The target is an HSP20 family protein from Proteinivoraceae.

Target sequence: MSKAIVRRKVKVHEDLDFFPTFEPDVDLVESKDYLRLLADMPGFDREDMDVLVGDDTIIIRGERKAEGIYNHGEEFRILERKMGKVYREIPITTRIRTDGIQLYYEDGVLVVHLPKEEVIH

Starting binder sequence: QAFTVRDFKGLSPEEKKRAIQTLLYLFYQEIRKKLENGEKLSDKEVEKELDELKKVLEKIVKNNPELKKFMEKEFKEFKKLIFKMVRRHRQ

The two are predicted to dock like this:
Amino acid sequence: MSKAIVRRKVKVHEDLDFFPTFEPDVDLVESKDYLRLLADMPGFDREDMDVLVGDDTIIIRGERKAEGIYNHGEEFRILERKMGKVYREIPITTRIRTDGIQLYYEDGVLVVHLPKEEVIH
Amino acid sequence: QAFTVRDFKGLSPEEKKRAIQTLLYLFYQEIRKKLENGEKLSDKEVEKELDELKKVLEKIVKNNPELKKFMEKEFKEFKKLIFKMVRRHRQ
């Protein structure tokens, strides 16, 4: 099984703007040569997640679908899980070498490895 | 149609508003999936299903006029969204 998500653009459904957008919880950690972003994204299909890395921002976006998880005849007693459009914008101050970005999704956690751009004097 | 609820005793008004919005999303997703699978949905069929959804939402807002006003406003706009989507796929 591949441990990395191939970077793909998520199909954008304009209709999703009608519903509330939710944000995943994240950690952003830093080492000498890289940043690493960890996002709690349980219940997503890999093709429904996208990560965009710009000069000063990391964007996580996608859709958590409820496909096939509820059955006919079931009655909600509690309904708290967030579903639909996910969006999180994370500011960064470090330039990223975009050709070295690695994405990984396992056990509901999206991990993004972000190698820093080398500084040449 | 596929889902029903209880009145969610003990939930705050904000928690009930969120549940209403989630139920709208679940209905939307079901209709979207049918359309993506090539089903043709008549306005009459969609209206019937929307009526059933509204009955479910009314259980959540029972005896709360402020929450009922919120639900009525959201549902009105939601119906427009659903019919726009259905009609777009008919072309």

All structures and effects on binding described here are computed predictions, not laboratory measurements.

## Variant 1: V5W and Y25F

In the starting design, the first parent, binder loop residue V5 touches target F76. Y25, in helix 1, lies against target F19, M83 and G84 and hydrogen-bonds to E63. With both replaced, predicted binding is far weaker. The binder has no reliable placement, so losing the tyrosine hydroxyl and adding tryptophan's bulk remain only possible causes.

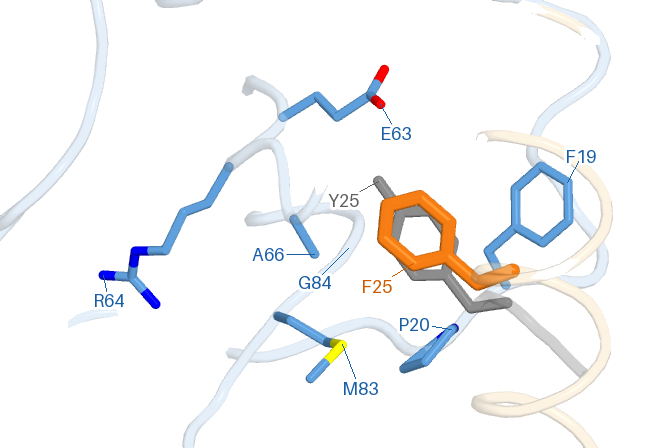
Y25F, with the old side chain gray, the new one orange, and target residues including F19, E63 and M83 blue. Dashes in these pictures mark polar contacts in a single prediction; the text counts only contacts that most of the models share.

## Variant 2: T22V and L24I

In binder helix 1, T22 rests on target L79 and L24 on target F18. Predicted affinity decreases sharply. V22 adds target M83 and I24 moves to target F19, while binder F3 and T4 lose contacts. These modest helix changes may shift the binder enough to loosen its N-terminal loop.

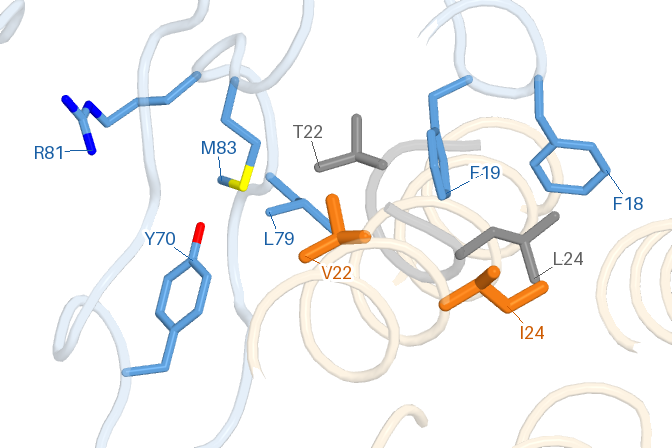
T22V and L24I beside target F18, F19, L79 and M83.

## Variant 3: L26M and E36Q

On the same helix, L26 meets target Y70 and F76, while E36 only grazes target H13. The pair is predicted to impair binding. M26 keeps both aromatic partners and adds M83, and Q36 stays peripheral, but binder F8 leaves target F76 and R77 for L79. Methionine may disturb the packing around F76.

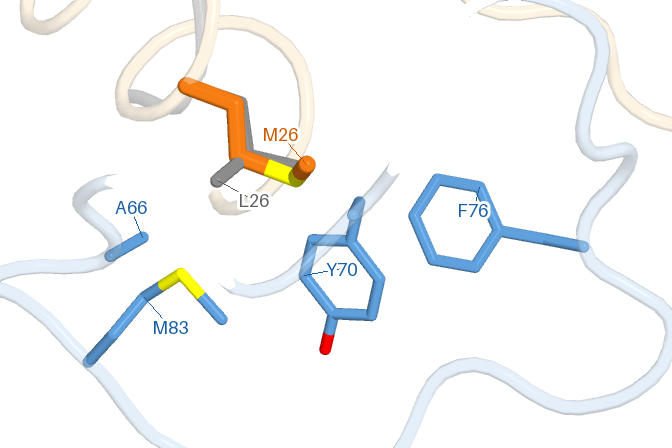
L26M with target Y70, F76 and M83.

## Variant 4: Y28I and E77K

Binder Y28 in helix 1 contacts target D15 and F19, and E77 in helix 3 contacts target F18. These replacements are predicted to destabilize the complex greatly. No dependable bound arrangement emerges, so contacts cannot distinguish the lost ring from the reversed charge.

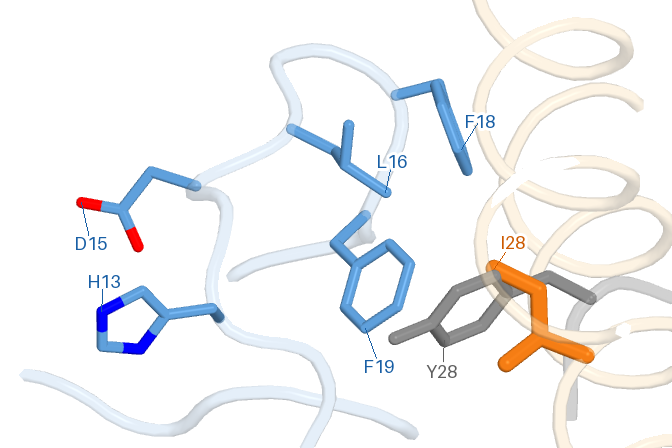
Y28I near target D15, L16 and F19.

## Variant 5: R6Q and Y25N

Binder loop residue R6 forms a salt bridge with target E75, touches R77 and bonds to the F76 backbone. Binder Y25 spans target F19, E63, M83 and G84. Predicted affinity is lower for this variant. Q6 keeps the backbone bond and hydrogen-bonds to E75, but N25 retains only F19, and binder K33 loses its salt bridge to target E67. Asparagine is probably too short to stand in for tyrosine.

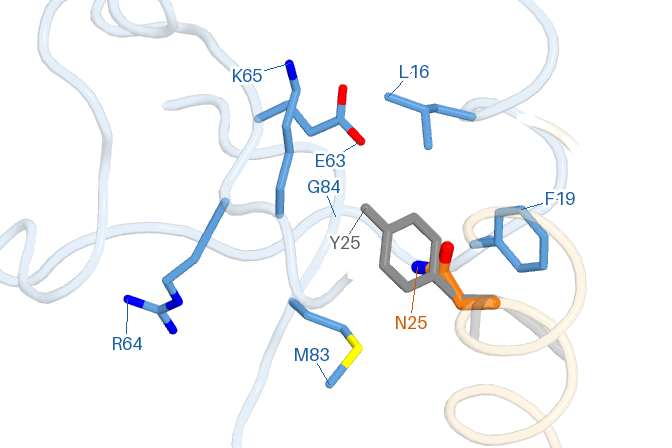
Y25N among target F19, E63, M83 and G84.

## Variant 6: L26V and K33A

Two helix 1 side chains shrink: L26, which contacts target Y70 and F76, and K33, which pairs with target E67. Predicted binding is much weaker. V26 touches target I69 and Y70 but misses F76, A33 cannot form the salt bridge, and binder F3 and T4 lose contacts. The shorter residues appear to let the interface slip.

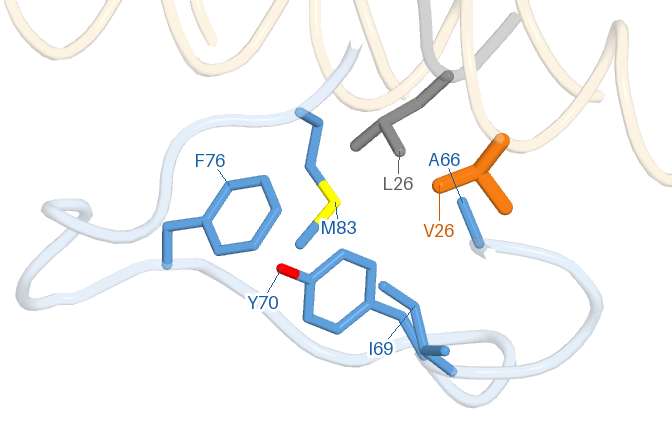
L26V beside target I69, Y70 and F76.

## Variant 7: F8W and Y25F

Binder F8, in the loop, sits against target F76 and R77, while Y25 supplies packing and the hydrogen bond to target E63. Predicted affinity decreases steeply, and the binder's position becomes uncertain. Both variants containing Y25F behave this way, suggesting that the hydroxyl matters, although neither isolates it.

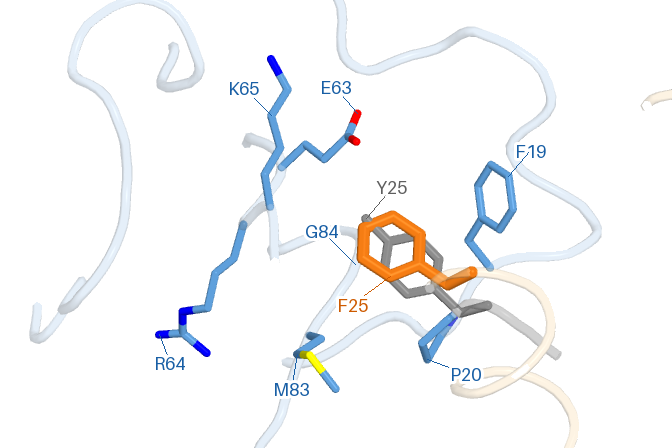
Y25F with target F19, E63 and M83.

## Variant 8: T4K and T22N

Binder loop residue T4 touches target E75 and makes a backbone hydrogen bond with F76. In helix 1, T22 touches target L79. Predicted affinity increases, and this variant becomes the parent. K4 preserves threonine's contacts, whereas N22 hydrogen-bonds to the backbone of target L79 and R81 and contacts L79 and M83. Binder R18 and Q29 also gain contacts. An amide reaching the target backbone is the likeliest explanation, though K4 may contribute.

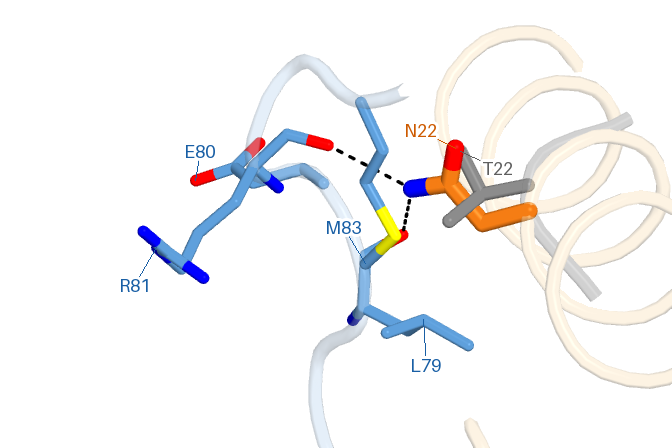
T22N beside target L79, R81 and M83.

## Variant 9: L26Y and R32Y

In the new parent's helix 1, L26 nestles among target Y70, F76, L79 and M83. Binder R32 touches target H13 and forms a salt bridge with E63. The two tyrosines are predicted to impair binding severely. Y26 reaches target A66, which binder Q29 loses, and Y32 hydrogen-bonds to H13 but gives up the salt bridge. Both crowding and lost charge pairing are plausible causes.

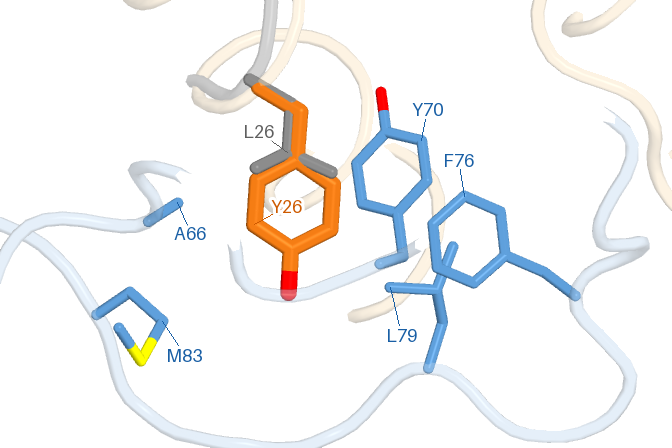
L26Y among target A66, Y70, F76, L79 and M83.

## Variant 10: N22A and Y28F

Binder N22 bonds to the backbone of target L79 and R81, and Y28, farther along helix 1, lies against target D15 and F19. Predicted binding is weaker after replacement. A22 keeps only its packing with L79, while F28 retains both partners and adds target L16. This points toward the missing asparagine hydrogen bonds.

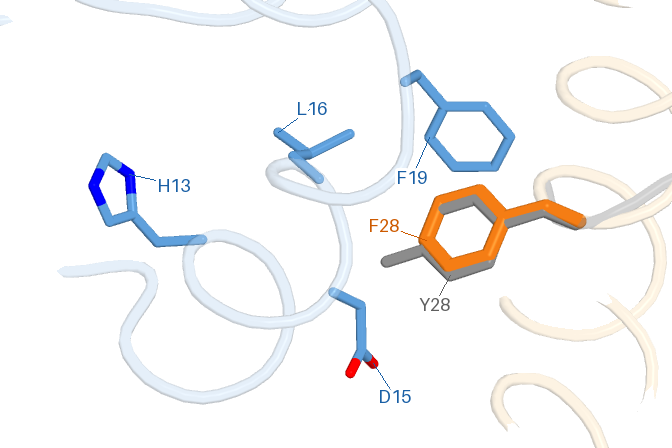
Y28F near target D15, L16 and F19.

## Variant 11: F3Y and R6G

In the binder loop, F3 touches target F76. R6 pairs with target E75 and bonds to the F76 backbone, but sits near positively charged R77. Predicted binding is stronger, and both replacements pass into the parent. Y3 contacts target Y70 as well as F76, G6 keeps the backbone bond, and binder R18 gains target K82. Broader aromatic packing and reduced repulsion may outweigh the lost salt bridge.

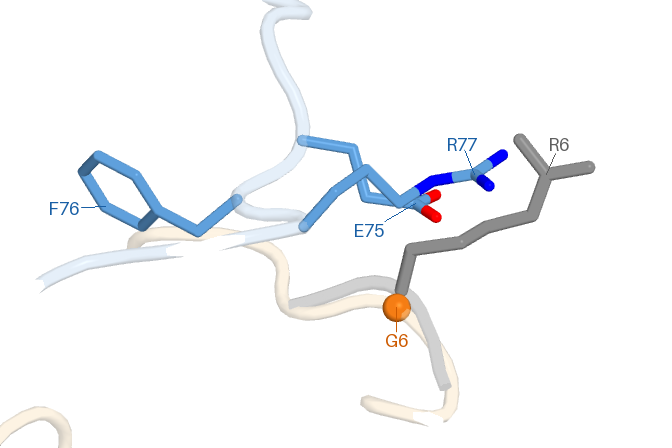
R6G beside target E75, F76 and R77.

## Variant 12: F8Y and E15K

Binder F8 rests on target F76 and R77, and E15 in helix 1 lies near the similarly charged target E80. Predicted affinity is lower than the parent's. Yet Y8 adds a hydrogen bond to the F76 backbone, and K15 forms a salt bridge with E80. These seemingly favorable contacts do not explain the result.

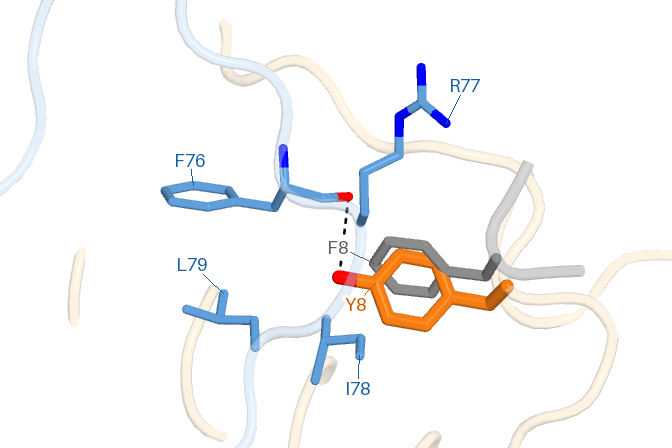
F8Y with target F76, R77, I78 and L79.

## Variant 13: R32L and L81Y

Binder R32 engages target H13 and E63, while L81 in helix 3 fits against target D15, F18 and F19. Predicted affinity is far lower. L32 makes no lasting contact, and Y81 keeps both phenylalanines while bonding to the D15 backbone. As in variant 9, losing the E63 salt bridge may be costly, though the added bulk at 81 could also matter.

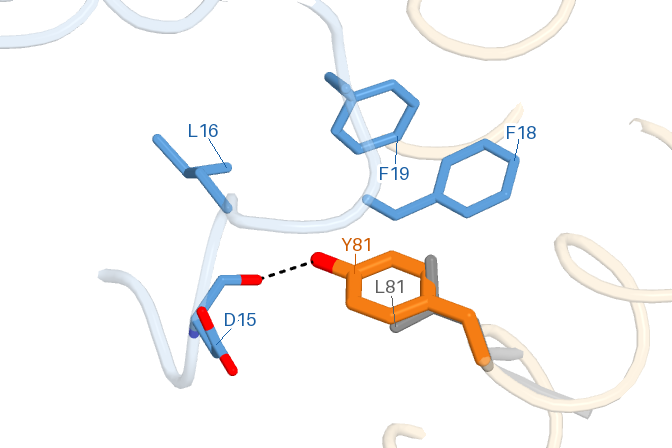
L81Y beside target D15, F18 and F19.

## Variant 14: V5L and N22M

Binder loop residue V5 now only brushes target E75 and F76, whereas N22 holds the backbone of target L79 and R81. The replacements are predicted to destabilize the complex. L5 remains marginal. M22 touches target Y70, L79 and M83 without hydrogen bonds, and binder R18 loses target E80 and K82. Hydrophobic contact seems a poor substitute for the amide.

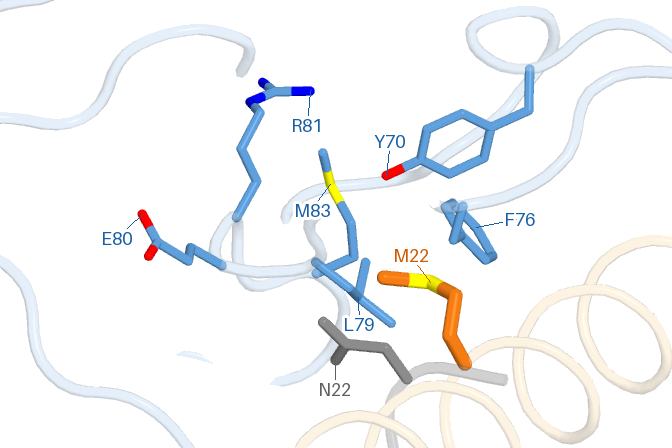
N22M among target Y70, L79, R81 and M83.

## Variant 15: L11Y and F78V

Binder loop residue L11 touches target I78, and binder F78 in helix 3 covers target F18 and F19. Predicted affinity decreases greatly. Y11 bonds to the target L79 backbone, while binder N22 loses its bond there. V78 no longer reaches F19, and binder L24 loses F18. Disruption at either patch could be responsible.

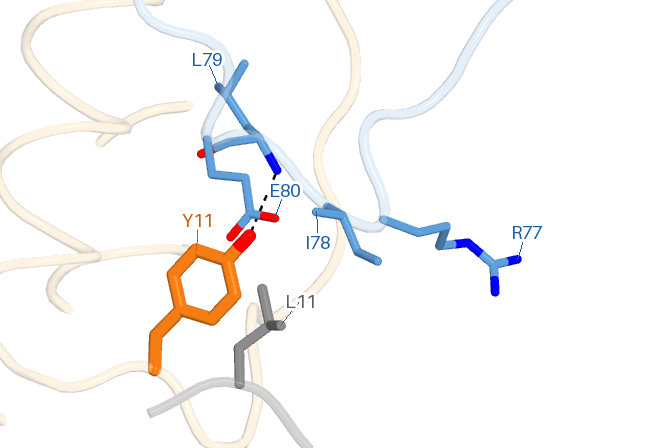
L11Y near target I78 and L79.

## Variant 16: F8Y and Q29L

Binder F8 contacts target F76 and R77. Q29, in helix 1, lies along target K65, A66 and E67 and hydrogen-bonds to the A66 backbone. Predicted binding is weaker. Y8 only skims the target, and L29 loses A66, although binder R32 gains a bond to target H13. Leucine's lack of an amide may matter, but so may F8Y, which also accompanies the decline in variant 12.

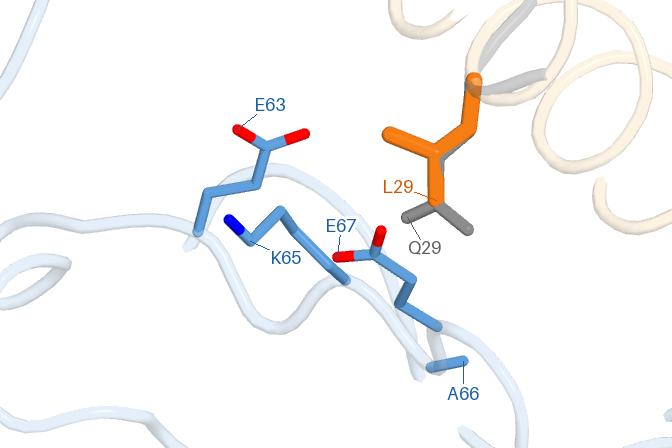
Q29L beside target K65, A66 and E67.

## Final design and target preferences

The best design is variant 11, which carries F3Y, T4K, R6G and T22N. Its predicted affinity is higher than the starting design's, and its interface is modelled with confidence.

Final binder sequence: QAYKVGDFKGLSPEEKKRAIQNLLYLFYQEIRKKLENGEKLSDKEVEKELDELKKVLEKIVKNNPELKKFMEKEFKEFKKLIFKMVRRHRQ

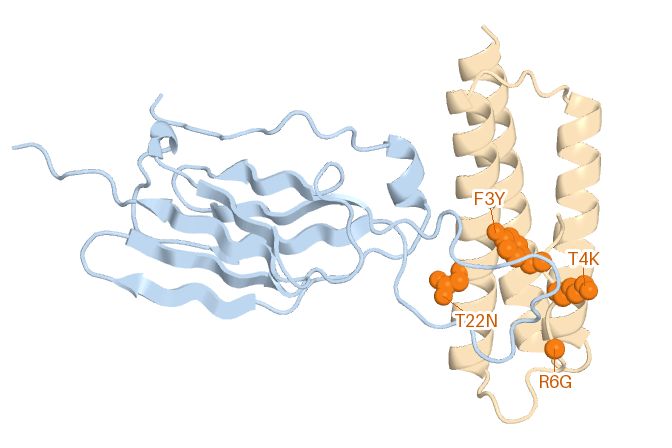
The final complex, with the target pale blue, the binder pale orange and side chains that differ from the start as orange spheres.

Because replacements come in pairs, preferences at single positions are inferences. The predictions favor a helix 1 with precisely placed polar groups: N22 for the target L79 and R81 backbone, Y25 and R32 for target E63, Q29 for the target A66 backbone, and K33 for target E67. Leucine at binder position 26 suits target Y70 and F76, while binder L24, Y28, F78 and L81 provide hydrophobic cover for target F18 and F19.

In the binder loop, the predictions favor Y3 and F8 around target F76, with backbone hydrogen bonds from positions 4 and 6, the latter needing no side chain. They disfavor variants that make binder position 22 nonpolar, remove the Y25 hydroxyl or the R32 charge, reshape L26, enlarge F8, or remove the rings at 28 or 78. Preserving these contacts appears more valuable than adding isolated hydrogen bonds or salt bridges.